# Tuning a nanobody against a halobacterial output domain

Let's begin with the surface our nanobody covers. A loop rich in proline and glutamate lies beside the end of a helix and a turn between two strands, offering acidic side chains, tyrosine rings and exposed backbone. The patch belongs to a halobacterial output domain-containing protein from Natrialbaceae. Every structure and every verdict on binding here is computed, not measured.

Here is the target: MANGGDTADTSIRTATSQAVVEAVATAEGIPPAELCPPEYEPLHDVIDPEALDALFAPRSHGGPRPGGTVTFTYCGYDVTVETDGTVRLE

And here is the starting nanobody: EVQLVESGGGLVQAGESLRLSCAASGSTFRIRVMGWYRQPPGKQREGVAAIFSSGKPSYAESVKGRFAISKANAKNTVYLQMNSLRPEDTAVYYCKVRAGLQNYWGQGTQVTVSS

Folding the sequences together gives this model.
């Protein structure tokens, strides 16, 4: 059985870093492409997007992800990424 | 409700300076983000400068080195020092602040730079 489904699932899924950008853009009432300097700090100035994505990547073996959350301030929002990858803004 | 009072606009000659100010009042929430936008005649509104929540300033490339944004936290006031003004800086300038989860905009102040 081909493993192409994992690649397709990964390419279809919104990475955690993109989900953060999209949540903030929604809160600001603008398209994600407009969430950029000079008005808005880029995410990579706040947190490494690749590291964030790696922490919350789906597990291929189906095991539960270790407990924990990630919190940081981005574009003036207090961002929390929950254990299940859900993005919450405060 | 948050109220924003903008001031400092006017008519100046190219090469001269202006200082805009924007004072925010009426919020029980801390002001998290403050910035300046402008709308040139016949064009869409564009970002000019912001102070991020870290305190780091950010500028549009067209104004970098000529404009300086600053704030007085005790007064909830943001300033835009505009030096070496050019005719292309002519626009209505708006301040924007975020308090809590809400964004608030000033009424706008006209800046006109003649050659």
């Amino acid at each position: 059985m081909a493993n192409g489904g994992d690649t397709a699932d990964t390419s279809i899924r919104t990475a955690t870093s993109q989900a953060v950008v999209e949540a903030v853009a929604t809160a600001e009432g603008i398209p994600p492409a407009e969430l950029c300097p000079p008005e808005y700090e880029p995410l990579h100035d706040v947190i490494d997007p690749e590291a964030l994505d790696a922490l919350f990547a789906p597990r291929s073996h189906g095991g539960p992800r270790p407990g924990g959350t990630v919190t940081f301030t981005y574009c003036g929002y207090d961002v929390t990424v929950e254990t299940d990858g859900t993005v919450r803004l405060e | 409700e948050v109220q924003l009072v903008e001031s400092g606009g006017g008519l100046v000659q190219a090469g001269e300076s202006l200082r805009l100010s924007c004072a925010a009042s009426g919020s029980t929430f801390r002001i998290r983000v403050m910035g300046w936008y402008r709308q040139p005649p016949g064009k869409q509104r564009e970002g000019v400068a912001a102070i991020f929540s870290s305190g780091k300033p950010s500028y549009a490339e067209s104004v970098k080195g000529r404009f300086a944004i600053s704030k007085a936290n005790a007064k909830n006031t943001v300033y835009l020092q505009m030096n070496s003004l050019r005719p292309e800086d002519t626009a209505v300038y708006y301040c924007k602040v975020r308090a809590g989860l809400q964004n608030y905009w000033g009424q706008g102040t006209q800046v006109t730079v003649s050659s």

Numbering runs sequentially along each chain, with no antibody scheme. Changes are always in the binder, and each mutant is compared with the parent sequence, our best design so far.

## 1. R32T, L101V and N103E

We evaluate R32T, L101V and N103E, which together are predicted to hurt binding badly. In the parent, Arg32 pairs with the target's Asp78, Leu101 rests against its Tyr77 and Glu90, and Asn103 hydrogen-bonds to its Glu28. The mutant has no reliable pose, but trading a positive charge for a negative one plausibly suits this acidic surface poorly.

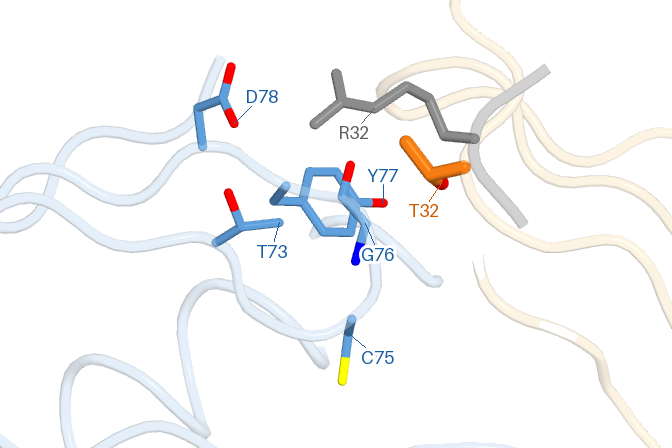
R32T, overlaid on the parent's pose near target Gly76 and Asp78, with old side chains gray, new ones orange and target residues blue. Only one of the repeated predictions is pictured each time, with dashes for its possible hydrogen bonds; the description keeps to bonds found in a majority of the models.

## 2. F52Y, R98N and L101F

With F52Y, R98N and L101F, predicted affinity falls steeply. The parent's Phe52 lies against the target's Tyr40 and Glu41, while Arg98 links the target's Glu28 to its Cys75 backbone. No convincing complex emerges, and we cannot single out a cause.

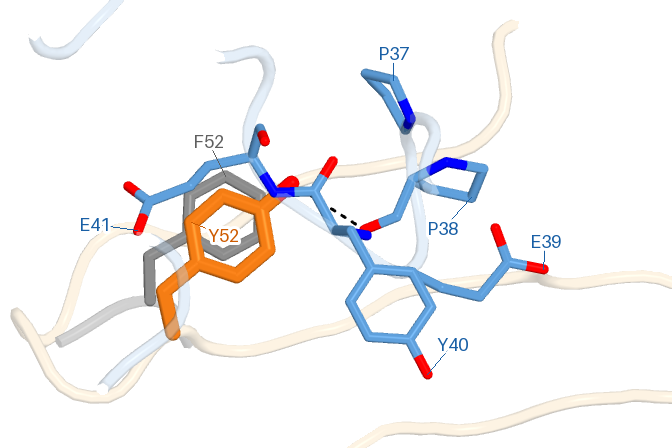
F52Y beside the target loop from Pro37 to Glu41.

## 3. Y59T, R98T and L101M

The complex bearing Y59T, R98T and L101M is predicted to be far looser. Tyr59 only grazes the target's Pro38, so the better-connected Arg98 and Leu101 seem likelier losses, though the mutant's placement is too uncertain to tell.

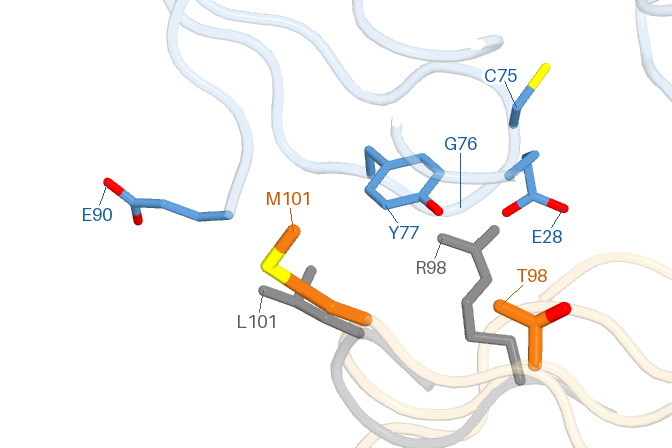
R98T and L101M, overlaid on the parent's pose near target Glu28, Tyr77 and Glu90.

## 4. V33M, L101Q and N103K

Next come V33M, L101Q and N103K, and the computed verdict is a gain. Met33 reaches the target's Glu39, where valine only brushed Cys75 and Gly76. Lys103 replaces a hydrogen bond to the target's Glu28 with a salt bridge and a backbone bond. Gln101 gives up leucine's packing.

The pose also shifts: the binder's Arg32 leaves the target's Asp78 for Tyr77 and the Glu90 backbone, and framework Tyr37 hydrogen-bonds to Glu39. Extra reach and positive charge probably help, but the changes share the credit. All three carry forward.

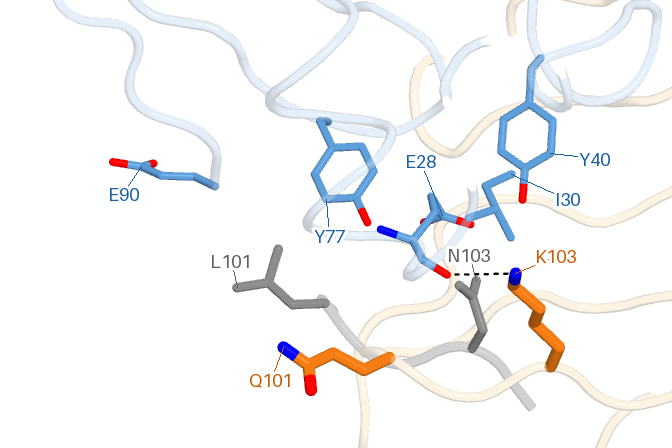
N103K and L101Q near target Glu28, Tyr77 and Glu90.

## 5. R30Y, F52L and R98H

Introducing R30Y, F52L and R98H severely impairs predicted binding. Arg30 is peripheral in this parent, but Phe52 spans the target's loop and turn, and Arg98 pairs with both its Glu28 and Glu39. Leucine and mostly neutral histidine may be poor substitutes, though no dependable pose lets us check.

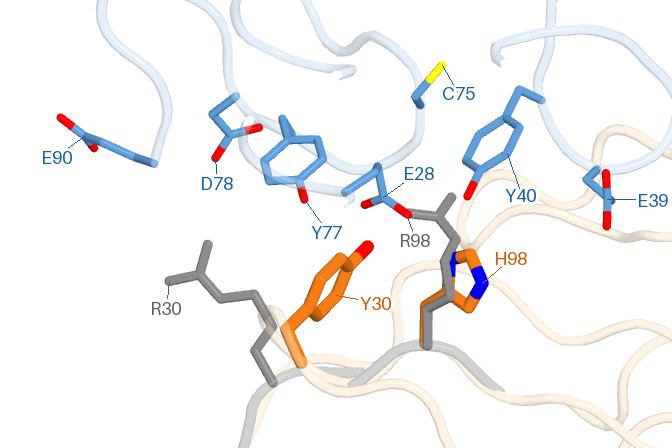
R98H and R30Y near target Glu28, Glu39 and Asp78.

## 6. M33S, S54N and K103N

We test M33S, S54N and K103N, which are predicted to hurt binding greatly. Ser33 no longer reaches the target's Glu39, and Asn103 only skims its Glu28. Asn54 swaps packing on the target's Thr73 for a hydrogen bond to Glu41, while the binder's Lys56 loses its bridge there. This fits methionine and lysine being useful, without isolating either.

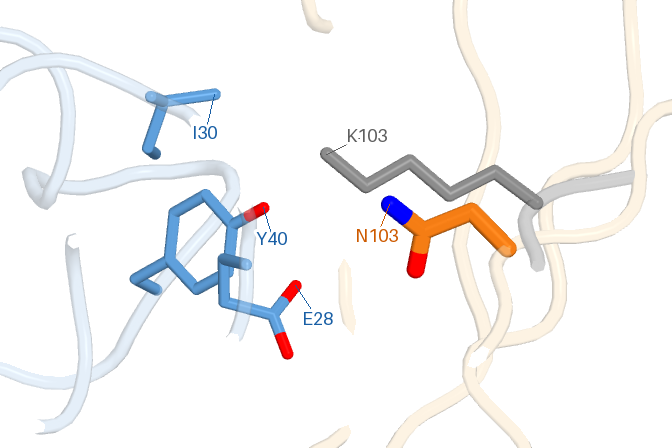
K103N near target Glu28, Ile30 and Tyr40.

## 7. F52V, S53V and S58G

Where F52V, S53V and S58G are made, modelled affinity drops sharply. Val52 keeps the target's Glu41 and Cys75 but misses Glu39 and Gly76, and Val53 adds little. Gly58 loses serine's hydrogen bond to the target's Pro38 backbone. The loop is probably too thinly covered.

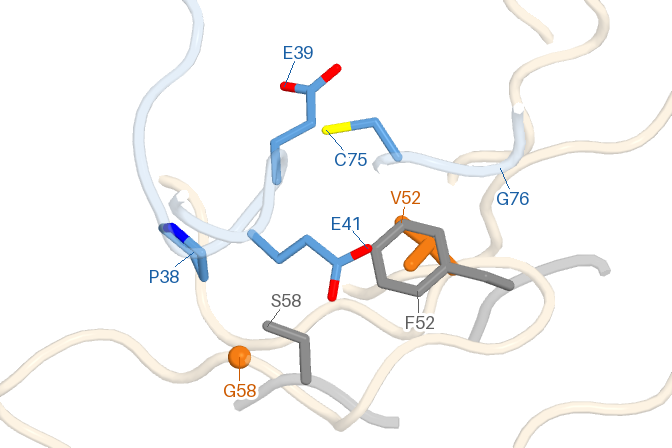
F52V and S58G near target Pro38, Glu39, Glu41 and Cys75.

## 8. R30Y, R32L and S53L

With R30Y, R32L and S53L, the complex is expected to be much looser. Neither Tyr30 nor Leu53 finds a lasting partner. Leu32 still touches the target's Gly76, but its hydrocarbon side chain cannot make arginine's bonds to the Gly76 and Glu90 backbone, a plausible cost.

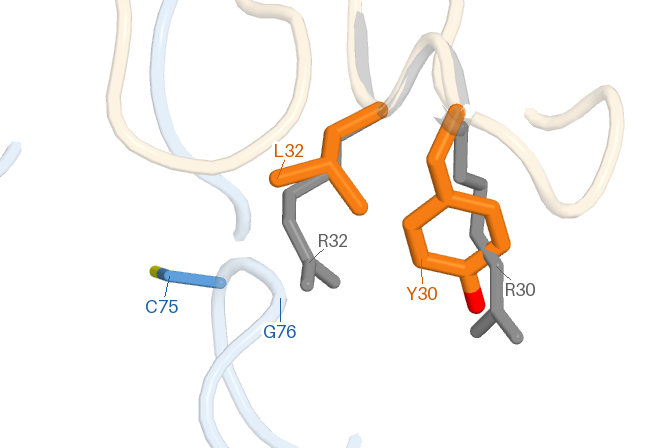
R32L and R30Y near target Cys75 and Gly76, with the parent overlaid on the mutant's pose.

## 9. K56G

For K56G alone, the computed verdict is a loss. Lysine pairs with the target's Glu41 and bonds to its Asp45 backbone, and glycine does neither. A long, positive side chain appears worthwhile here.

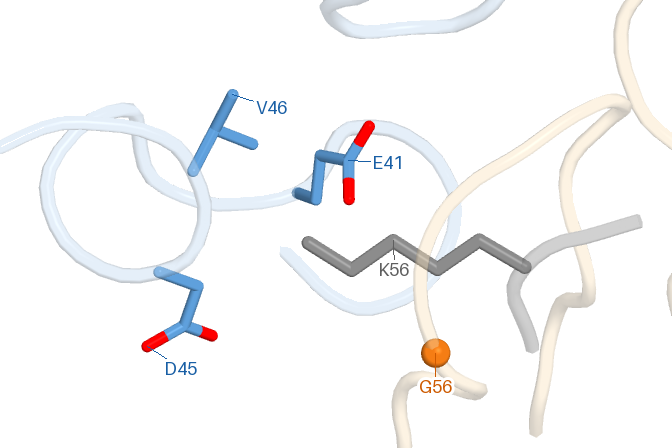
K56G near target Glu41, Asp45 and Val46.

## 10. R98Y

R98Y strongly impairs predicted binding. The parent's arginine sits among the target's Glu28, Glu39, Tyr40 and Cys75. A rigid, neutral ring may not fit there, and the mutant finds no trustworthy pose.

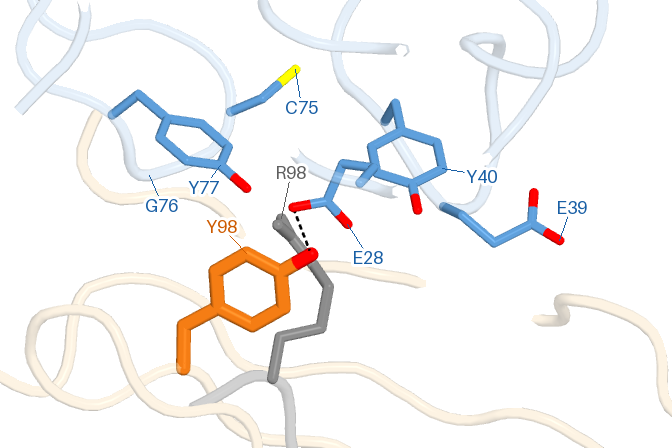
R98Y among target Glu28, Glu39, Tyr40 and Cys75.

## 11. R98M

We evaluate R98M, which is predicted to hurt binding badly, and its placement is again uncertain. Methionine is long and flexible, but offers the target's Glu28 and Glu39 neither charge nor a hydrogen-bond donor.

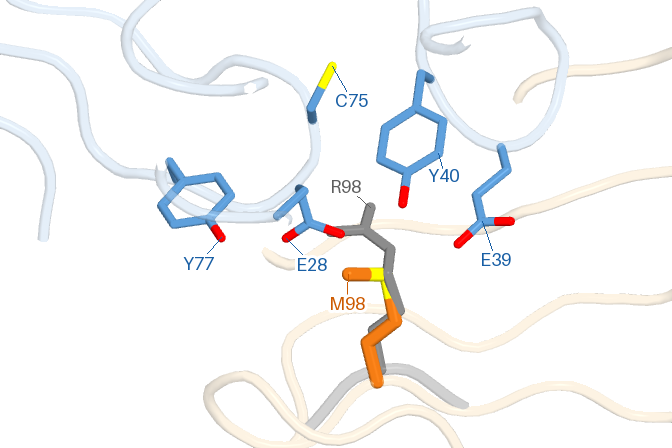
R98M, overlaid on the parent's pose near target Glu28, Glu39 and Tyr40.

## 12. R98S

With R98S, predicted affinity is roughly preserved. Serine loses the salt bridges but hydrogen-bonds to the target's Glu28, and the binder's Ser53 gains a bond to the Gly76 backbone. So charge is not essential here; perhaps a small donor lets its neighbors compensate. The contacts don't explain why similar asparagine and threonine fared so poorly, though both came with other changes. We keep arginine.

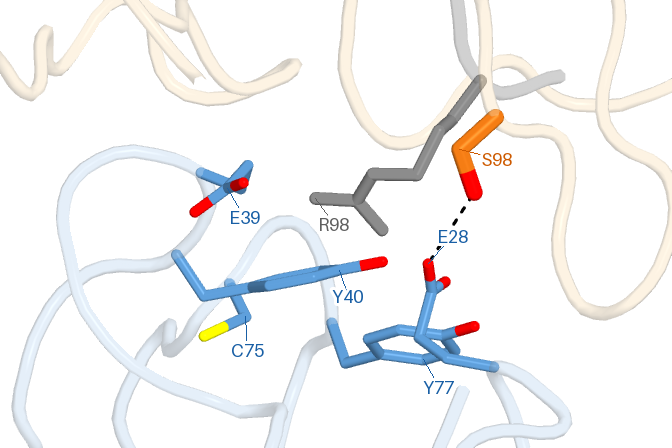
R98S near target Glu28, Glu39 and Tyr40.

## 13. F52Y

The complex bearing F52Y alone is predicted to be tighter. Tyrosine leaves the target's Cys75 and Gly76, lies along Pro38 through Glu41, and bonds to the Pro38 and Glu41 backbone. The binder's Arg30 also gains a bond to the target's Gly76. These gains apparently outweigh bonds lost by the binder's Lys56 and Ser58.

Notice that the same change appeared in mutant 2, with other companions and another parent. This time Tyr52 carries forward.

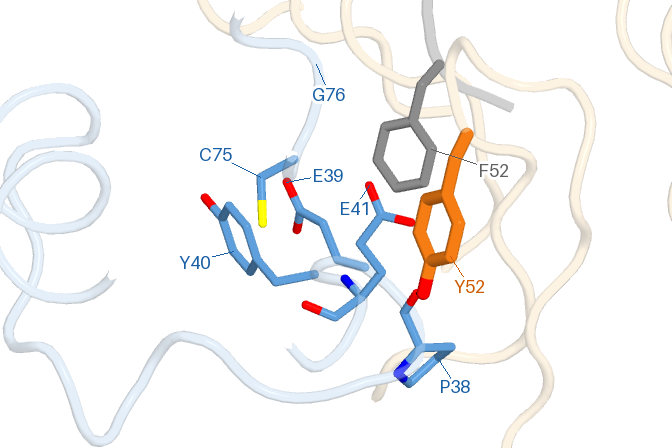
F52Y beside target Pro38, Glu39, Tyr40 and Glu41.

## 14. R32Y, S58I and Q101K

For R32Y, S58I and Q101K, the computed verdict is a heavy loss. The parent's Ser58 touches the target's Pro38, and Gln101 is marginal. Removing Arg32, with its bonds to the target's Gly76 and Glu90, is a reasonable suspect, but we have no credible pose to inspect.

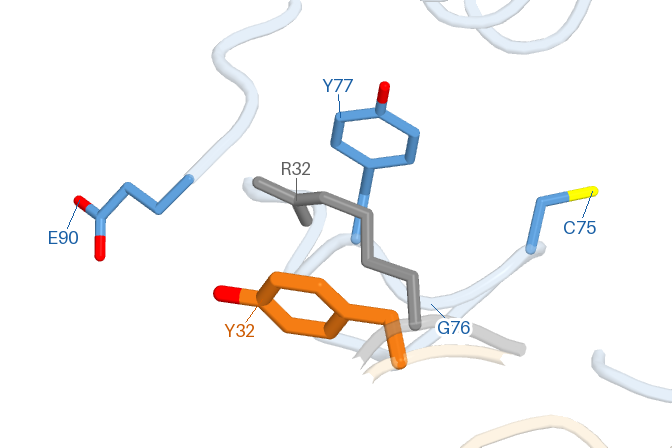
R32Y, overlaid on the parent's pose near target Gly76, Tyr77 and Glu90.

## 15. R30I

R30I impairs predicted binding. In this parent, Arg30 pairs with the target's Asp78 and bonds to its Gly76 backbone, whereas isoleucine makes no lasting contact. A once peripheral residue seems to matter now.

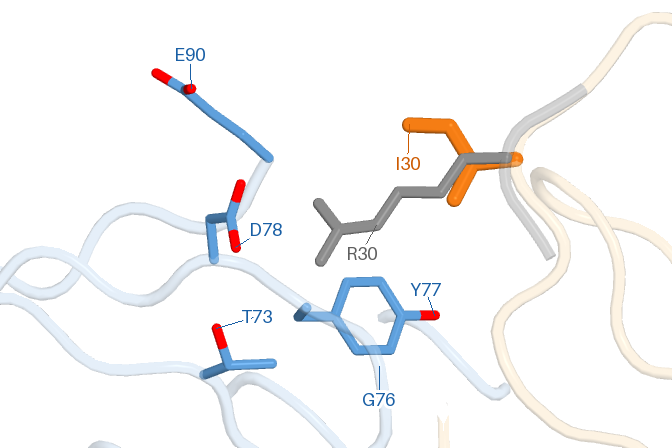
R30I near target Gly76 and Asp78.

## 16. A50Y, Y52W and R98H

We test A50Y, Y52W and R98H, which are predicted to hurt binding greatly. Tyr50 adds contact with the target's Pro38, and Trp52 covers Pro37 through Pro42. His98 keeps a hydrogen bond to the target's Glu28 but loses the salt bridges. Since serine tolerates that loss, the contacts don't fully explain this result; wider coverage evidently guarantees nothing.

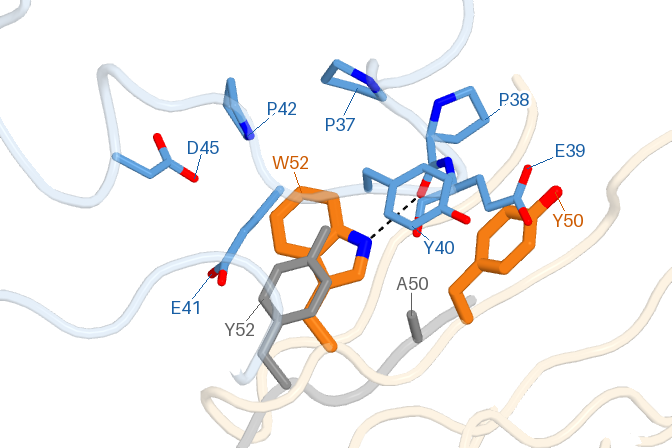
Y52W and A50Y along the target loop from Pro37 to Pro42.

## 17. F29V, Y52F and K56R

Where F29V, Y52F and K56R are made, predicted affinity climbs. Position 29 stays off the target. Phe52 gives up tyrosine's hydrogen bonds but regains the target's Cys75, and Ser58 bonds to the Pro38 backbone again. Lys56 was only grazing the target's Asp45; Arg56 pairs with Glu41, rests on Val46, and bonds to Thr73's side chain and backbone. Arginine's broad, charged tip may drive the gain, though it is never tested alone. All three changes stay.

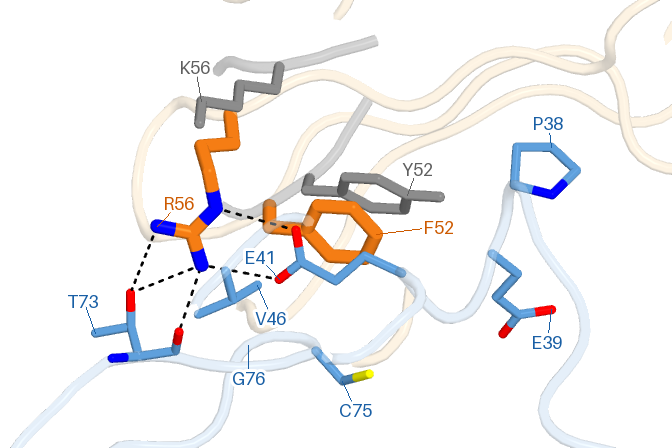
Y52F and K56R near target Glu41, Val46, Thr73 and Cys75.

## What this target wants

Mutant 17 is our best design, with a confidently modelled interface and far better predicted binding than the start. It carries F29V, V33M, K56R, L101Q and N103K.

Here is its sequence: EVQLVESGGGLVQAGESLRLSCAASGSTVRIRMMGWYRQPPGKQREGVAAIFSSGRPSYAESVKGRFAISKANAKNTVYLQMNSLRPEDTAVYYCKVRAGQQKYWGQGTQVTVSS

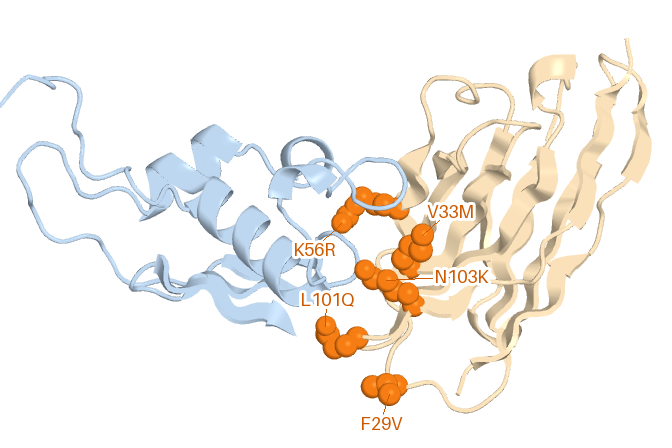
The final complex, with the target pale blue, the binder pale orange and side chains that differ from the start as orange spheres.

The predictions favor positive charges and hydrogen-bond donors facing the target's glutamates and backbone. The binder's Lys103 meets Glu28, Lys96 meets Glu39, Arg98 spans both, and Arg56 joins Glu41 to Thr73. Its Arg32 holds the backbone of Gly76 and Glu90, and Arg30 seems worth keeping nearby.

Against the target's loop, they favor phenylalanine or tyrosine at 52, depending on the neighbors, supported by the binder's Met33, Tyr37 and Ser58. Position 101 need not supply hydrophobic packing.

They disfavor glycine at 56, isoleucine at 30, and tyrosine or methionine at 98, although serine is tolerated there. Replacing Arg32 or shrinking the ring at 52 also looks risky, but that evidence comes only from combined changes.